The target is a glutathione S-transferase from Pentapetalae, a large group of flowering plants, and the sequence used here may be just one domain of it. The binder is a nanobody (VHH) of 122 residues.

Target sequence: MDQMYSAQRKVWASRGEEHEAGTKEFIELLKTLEAELGDKPYFGGDRFGYVDIGLIRFYTMFPAYDKFGNLSIESECPKLIAWGNKCLQRESVAESLPESDKVTIFISEFRKISMVDK

Starting nanobody: QVQLQESGGGLVQAGGSLRLSCAASGNSISGDPVGWYRQAPGKEREFVAGIVGDGKTGYADSVKGRFTISRDNAKNTVYLQMNSLKPEDTAVYYCAVLREGYGRFPALYVYWGQGTQVTVSS

A model of the two together, with the target as the first chain:
Amino acid sequence: MDQMYSAQRKVWASRGEEHEAGTKEFIELLKTLEAELGDKPYFGGDRFGYVDIGLIRFYTMFPAYDKFGNLSIESECPKLIAWGNKCLQRESVAESLPESDKVTIFISEFRKISMVDK
Amino acid sequence: QVQLQESGGGLVQAGGSLRLSCAASGNSISGDPVGWYRQAPGKEREFVAGIVGDGKTGYADSVKGRFTISRDNAKNTVYLQMNSLKPEDTAVYYCAVLREGYGRFPALYVYWGQGTQVTVSS
């Protein structure tokens, strides 16, 4: 779990060799998470549960990770994307989350300031 | 939980100056990225100025040279000094802070203030 925090931070807040290594590690950790999902409809099994509630906000950050890591999480972890999209089709879930593009835009301005992209 | 409150807005003549404050309560925002945004009626909210943890700053092209963002960590407050104001600067000004959440899985949170009105008359 601490590895996931460290890896995702390297995706959006580092550069150079650290960024490259961090994005690779991040994808491998996402593949491990995808393996935990397996063929289940939700992480809680047949029903949307406590683990899914905790994970869905993390899912909303995936477009930012794709942008800043130059990644395709959908290509690497298609079951995670299918799971997240299914969860978002639940009206109560979709309306309880911030728009992921607003978070991405906010981070983009601060990356420009810190010049982590260069 | 952090709460942000903007103040210092008002009515000012073109060419005038205002200083906006964004006071944070609940938690320290020292080291967190903070930005000022503005929204005029019927328009999208747009970036104005930002300050990051190491003190670097950035500005929208429309305000460069006129606006200065600064931070006073002892007061848990971020400021926007606005000089040479133009009618085009009329908007509600919001501050926002980016914070990392702690829990089982990573999360980034953006906390917004309620906004303060700035009106620049010609």

The site is mostly helical. One stretch of the target runs from D101 to S114, with P98 in a loop just before it, and other helices contribute Y5, R9, W12, R57, F58 and M61. Numbering is sequential along each chain and follows no antibody scheme. Every structure and binding outcome here is computed, and none comes from experiment. Each round mutates the incumbent, the best design so far, and is judged against it.

Round 1 makes G50→D in CDR2, where the glycine only grazes the target's F110 and I113. Under this mutation, predicted affinity falls sharply, and the starting design stays. No reliable binding arrangement emerges. A plausible reason is that aspartate brings a charge against greasy side chains that cannot replace the water it sheds.

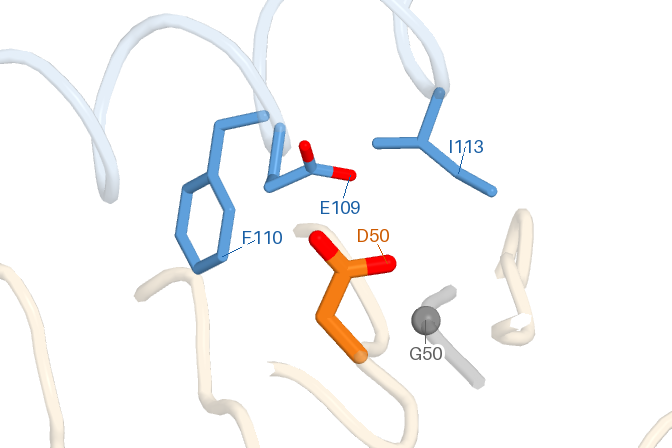
G50→D beside the target's E109, F110 and I113, with the old side chain gray, the new one orange and target residues blue. Each close-up shows one of several predicted models, with close polar atoms joined by dashes; only those that persist from model to model count as bonds in the text.

Round 2 makes V110→W in CDR3, where the valine rests against the target's F106. With this mutation, the nanobody is predicted to bind more strongly, and it becomes the incumbent. The tryptophan keeps F106 and reaches the target's V103, so its broad ring probably covers more hydrophobic surface. Elsewhere, the binder's R104 gains a salt bridge to the target's E36, while its A96 and L98 lose contact with F106.

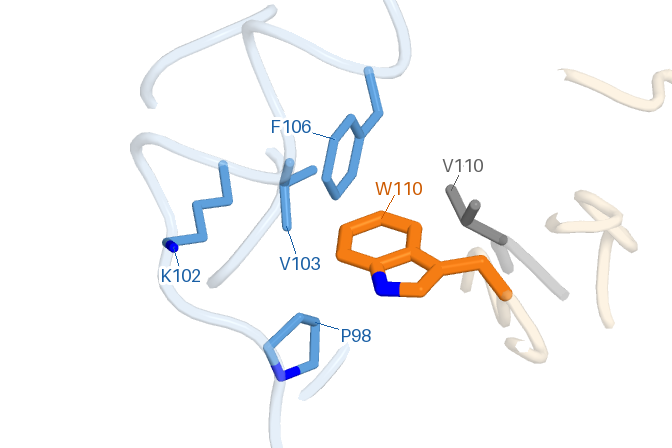
V110→W with the target's P98, K102, V103 and F106.

Round 3 combines P33→H in CDR1 with R104→G in CDR3. The proline lies against the target's F110, and the arginine pairs with its E36. Following these mutations, the binder is expected to hold the target more tightly, and both carry forward. Histidine touches the target's W12 as well as F110, while glycine gives up the salt bridge and merely brushes M1. The binder's L108 gains a backbone hydrogen bond to the target's R57, though its G101 and G103 lose theirs to Y5. Extra ring contact or a more flexible loop could help, but neither mutation can take the credit alone.

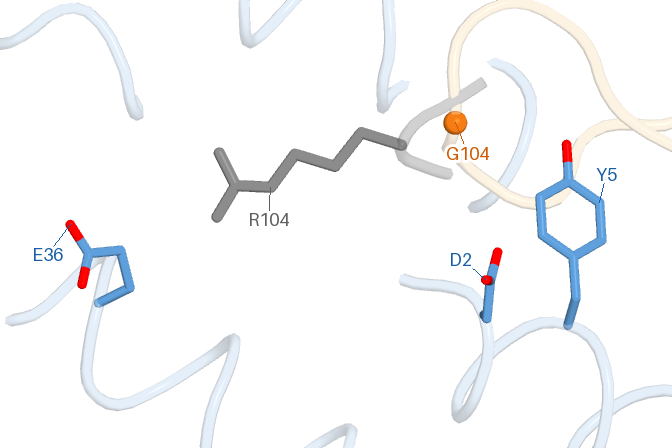
R104→G with the target's D2, Y5 and E36.

Round 4 makes Y109→E in CDR3, where the tyrosine leans on the target's R57. Modelled affinity goes down, and the incumbent stays. Glutamate forms a salt bridge with R57, but the backbone hydrogen bond from the binder's L108 to that arginine disappears. In this setting, the new charge pair may not repay the contacts it displaces.

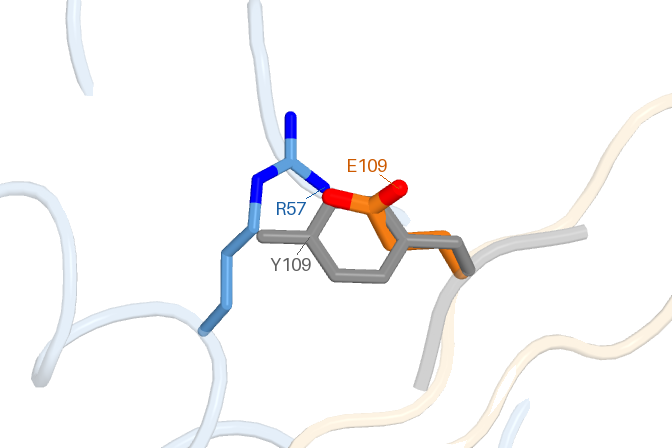
Y109→E with the target's R57.

Round 5 makes P106→F in CDR3, where the proline nestles among the target's M4, Y5, Q8 and F58. So mutated, the nanobody is predicted to bind far less strongly, and the change is dropped. Phenylalanine trades Q8 for the target's M1, and the binder's L108 again loses its hydrogen bond to R57. Proline restricts the backbone, so it may set a loop shape that a bulkier, freer residue cannot keep.

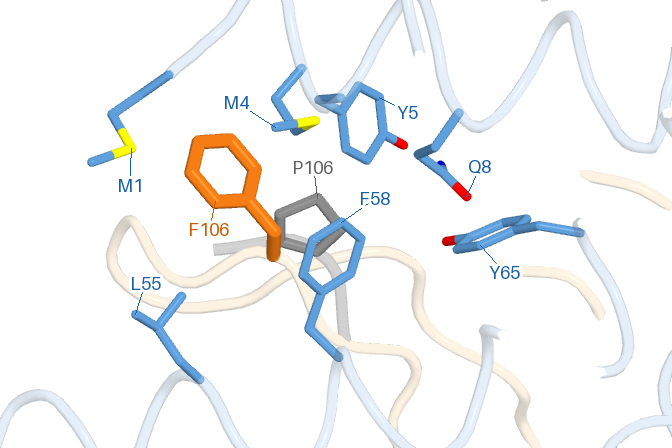
P106→F with the target's M1, M4, Y5, Q8, L55, F58 and Y65.

Round 6 pairs G104→L with W110→K, both in CDR3. The glycine is at the fringe of the target's M1, while the tryptophan now spans its P98, K102, V103 and F106. After these mutations, binding is expected to be less tight, and neither is kept. Leucine only skims M1 and Y5, lysine retains just F106, and the binder's W112 loses F106. Backbone hydrogen bonds to Y5 return without rescuing the design. Losing the tryptophan ring is the likelier cause, though this round cannot separate the two changes.

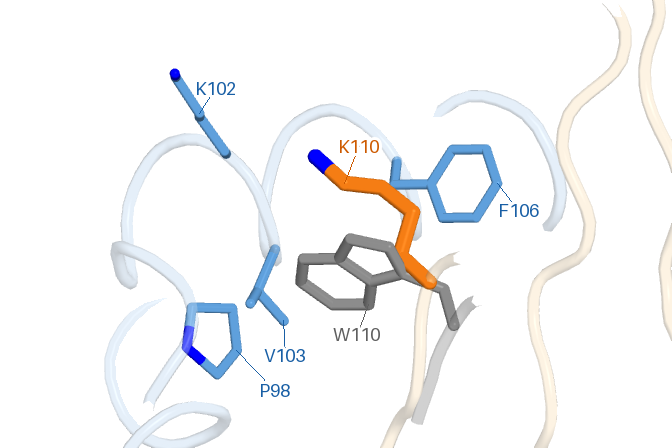
W110→K with the target's P98, K102, V103 and F106.

Round 7 makes F105→Y in CDR3, where the phenylalanine sits against the target's M1, G54 and L55. Computed affinity declines, so the phenylalanine stays. Tyrosine leaves those partners and has only a glancing contact with the target's Y5. Its added hydroxyl may be poorly accommodated in that largely nonpolar spot.

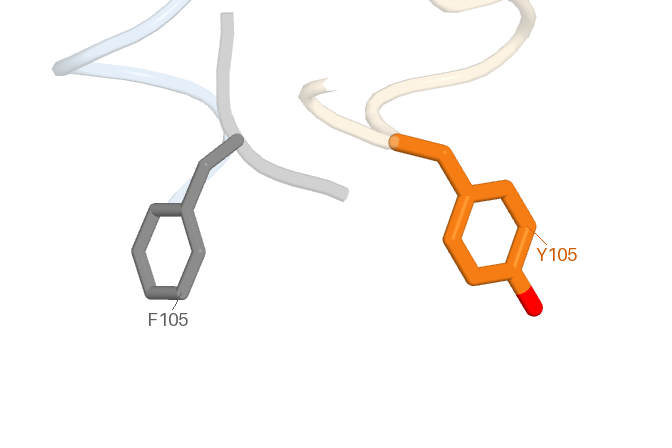
F105→Y, with the old binder laid onto the new pose and no target residue close enough to be drawn.

Round 8 makes G101→W in CDR3, where the glycine has only faint contact with the target's Y5. This version is predicted to bind less strongly and is set aside. Tryptophan does settle against Y5, and the binder's L108 picks up the target's V103, so the contacts do not explain the loss. Perhaps the loop needs glycine's backbone freedom here.

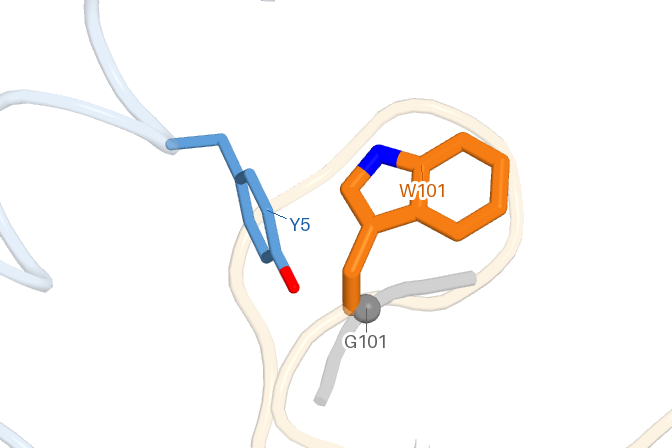
G101→W with the target's Y5.

Round 9 makes I51→P in CDR2, where the isoleucine hardly meets the target's F110 and I113. Following this mutation, the binder is expected to bind far less tightly, and the incumbent stands. The complex cannot be modelled with confidence. Isoleucine here usually faces the nanobody's core, and proline lacks a backbone hydrogen-bond donor, so the harm may be to the strand that supports CDR2.

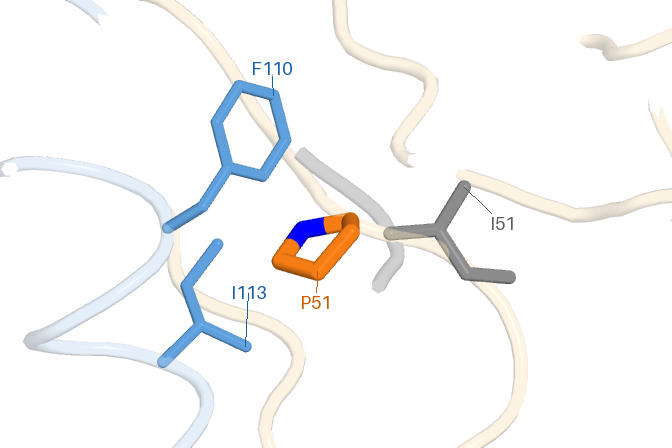
I51→P, with the variant laid onto the earlier design's pose beside the target's F110 and I113.

Round 10 makes G50→L, returning to the CDR2 glycine that grazes the target's F110 and I113. Predicted affinity goes up, giving a new incumbent. Leucine fits against the target's F106, E109, F110 and I113, and the whole pose shifts. The binder's H33 reaches F106, its Y37 hydrogen-bonds to the F106 backbone, and its R45 meets K102. Some contacts go, including the binder's F105 with the target's L55. Taken with the aspartate result, this suggests a gap that rewards nonpolar bulk and resists negative charge.

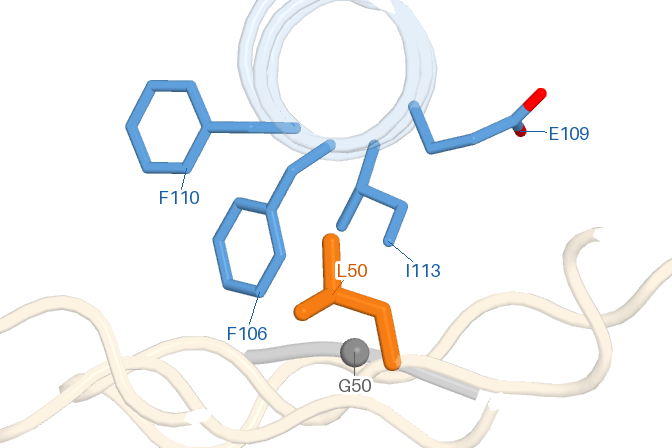
G50→L with the target's F106, E109, F110 and I113.

Round 11 makes W110→V, restoring the starting residue. In the shifted pose, the tryptophan covers the target's P98, V103, F106 and I107. With valine back, the nanobody is predicted to bind far less strongly, so tryptophan remains. Valine keeps P98 and V103 but reaches neither F106 nor I107. The binder's Y37 loses its hydrogen bond, and its E100 and P106 lose packing against the target's R9 and Y5. The large ring appears to steady the interface well beyond its own neighbours.

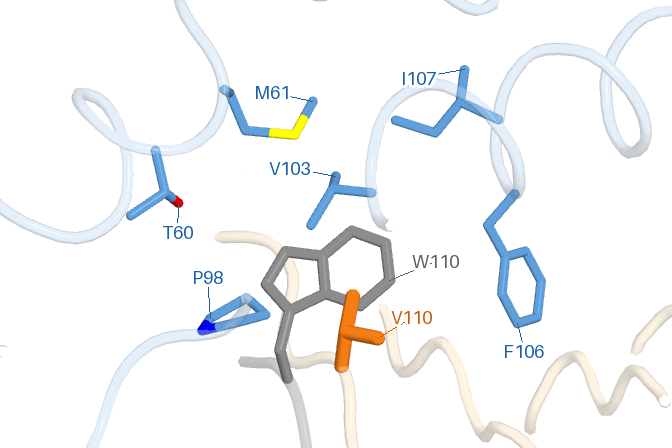
W110→V with the target's T60, M61, P98, V103, F106 and I107.

Round 12 makes G35→E in CDR1, where the glycine sits just within reach of the target's F106. After this change, binding is expected to be much less tight, and the mutation is discarded. No trustworthy pose is found. Glutamate probably forces both bulk and charge into a close space beside the aromatic ring.

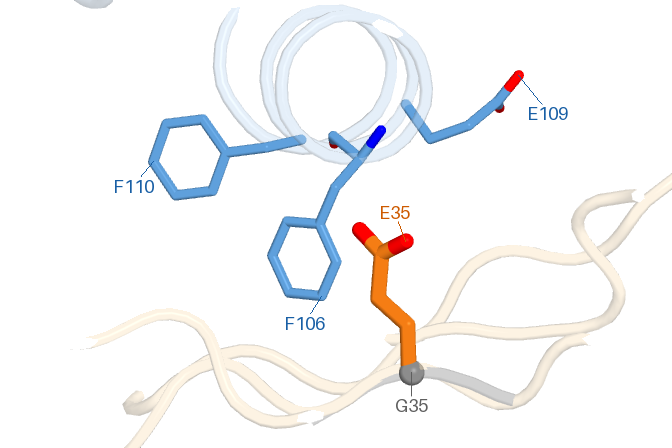
G35→E, with the variant laid onto the earlier design's pose beside the target's F106, E109 and F110.

Round 13 makes W110→I, again replacing the ring that lies over the target's P98, V103, F106 and I107. Modelled affinity drops steeply, and the incumbent holds. Like valine, isoleucine keeps only P98 and V103, and the binder's Y37 now loses both its hydrogen bond and its packing with F106. Being hydrophobic seems insufficient here without tryptophan's reach and flat face.

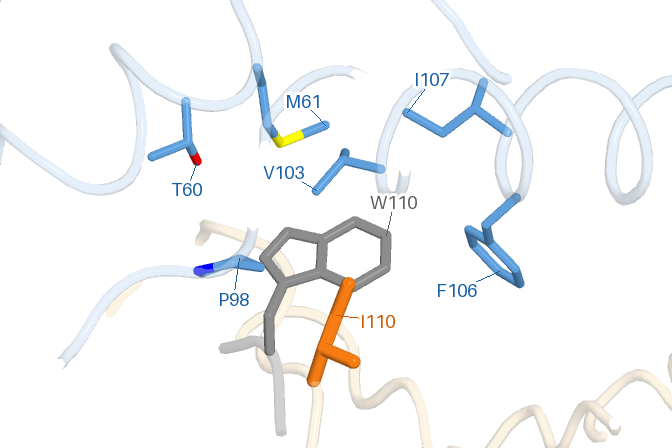
W110→I with the target's T60, M61, P98, V103, F106 and I107.

Round 14 combines H33→Y in CDR1 with L98→R in CDR3. Both old residues touch the target's F106, and the histidine also meets its F110. Carrying this pair, the nanobody is predicted to bind far less strongly, and neither change survives. The modelling yields no dependable complex. Arginine may bury a charge beside F106, or tyrosine may crowd the surface, but the blame cannot be divided.

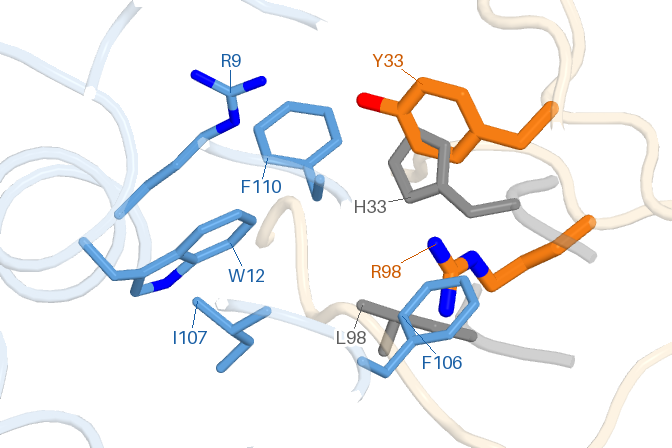
H33→Y and L98→R with the target's R9, W12, F106, I107 and F110.

Round 15 makes L108→V in CDR3, where the leucine bridges the target's Y5 and M61. Following this mutation, the binder is expected to bind less tightly, so leucine is retained. Valine holds M61 but loses Y5, and farther away the binder's K56 parts from the target's I113. The shorter side chain probably cannot span both partners.

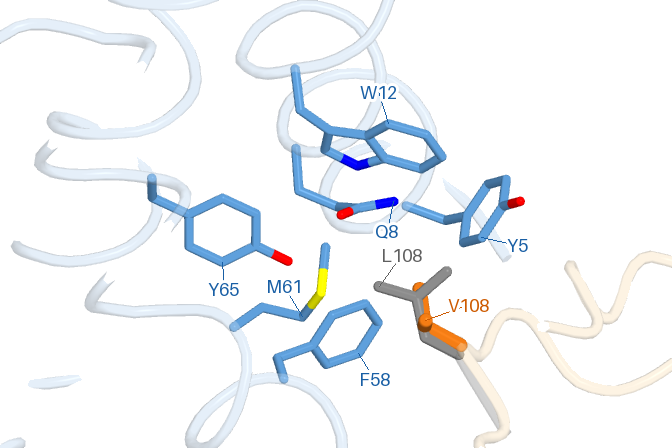
L108→V with the target's Y5, Q8, W12, F58, M61 and Y65.

Round 16 makes Y109→E, the mutation of round 4, on an incumbent that now carries L50. The tyrosine still leans on the target's R57. Predicted affinity rises, and this design takes over. Yet glutamate only brushes R57, forming no salt bridge, and the binder's E100 loses a hydrogen bond to the target's Y5. The contacts do not account for the gain. Since L50 is the only sequence difference from round 4, the shifted pose may have changed what this position prefers.

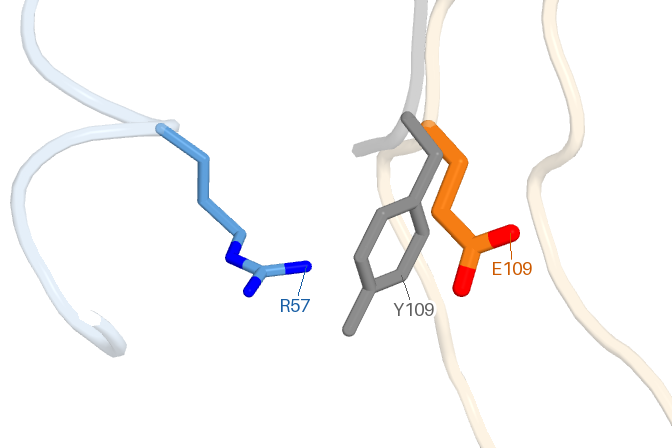
Y109→E with the target's R57.

Round 17 makes A107→G in CDR3, where the alanine lightly touches the target's Y5. With this mutation, the nanobody is predicted to bind less strongly, and alanine stays. Glycine lies loosely near the target's R57, F58 and M61. The binder's E100 regains its hydrogen bond, but its L108 loses Y5 and F58, and its W112 loses P98. Added flexibility may unsettle the neighbouring leucine.

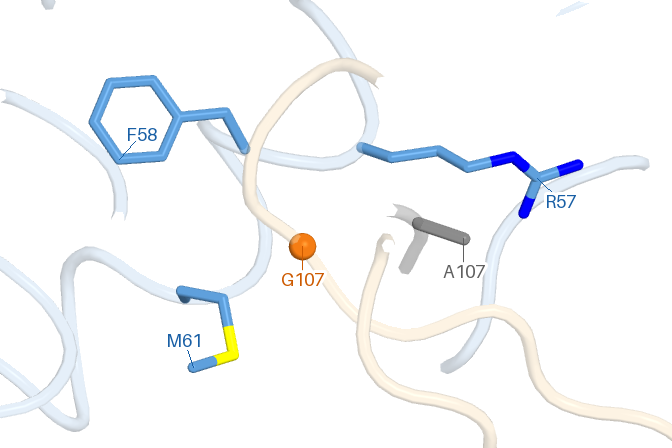
A107→G, with the old binder laid onto the new pose beside the target's R57, F58 and M61.

Round 18 makes V52→L in CDR2, where the valine lies against the target's F110 and I113. The variant is expected to bind about as tightly as the incumbent, which keeps its place. Leucine meets the same partners, so its extra carbon seems to add little.

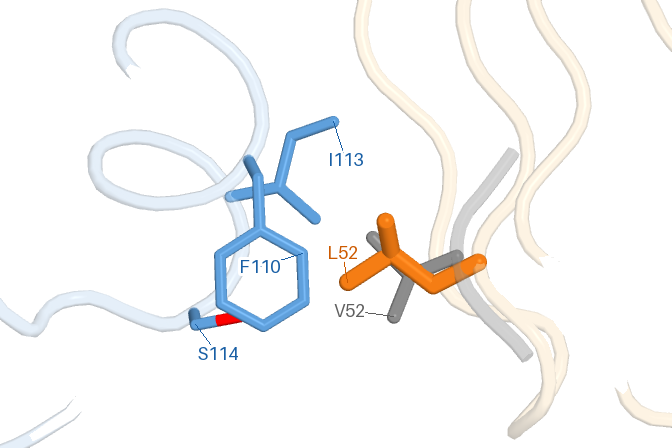
V52→L with the target's F110, I113 and S114.

The best design overall is the one from round 16, carrying P33→H, G50→L, R104→G, Y109→E and V110→W. It is predicted to bind far better than the starting nanobody, with a confidently modelled interface.

Final nanobody: QVQLQESGGGLVQAGGSLRLSCAASGNSISGDHVGWYRQAPGKEREFVALIVGDGKTGYADSVKGRFTISRDNAKNTVYLQMNSLKPEDTAVYYCAVLREGYGGFPALEWYWGQGTQVTVSS

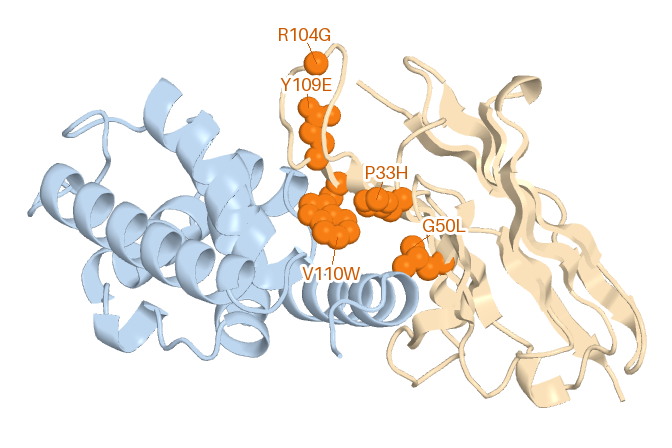
The final complex, with the target pale blue, the binder pale orange and side chains that differ from the start shown as orange spheres.

The predictions favor a binder that covers the target's hydrophobic helix face, especially F106, F110 and I113. On the binder, this means tryptophan at 110, reaching from the target's M61 and P98 to V103, F106 and I107, and leucine at 50, with valine or leucine at 52. The binder's H33, Y37 and L98 also surround F106, although none was tested alone. On the neighbouring helices, the favored arrangement has the binder's L108 against the target's Y5, F58 and M61, and its E100 paired with R9. The models also prefer keeping the binder's I51, G101, F105, P106 and A107, several of them probably for shape.

They disfavor acidic residues at binder positions 35 and 50, small aliphatic replacements for W110, a shorter side chain at 108, and Y33 together with R98. Glutamate at 109 is favored only in the L50 background, so an added salt bridge is no assurance of better predicted binding, and a rejected mutation can merit another try once the pose has moved.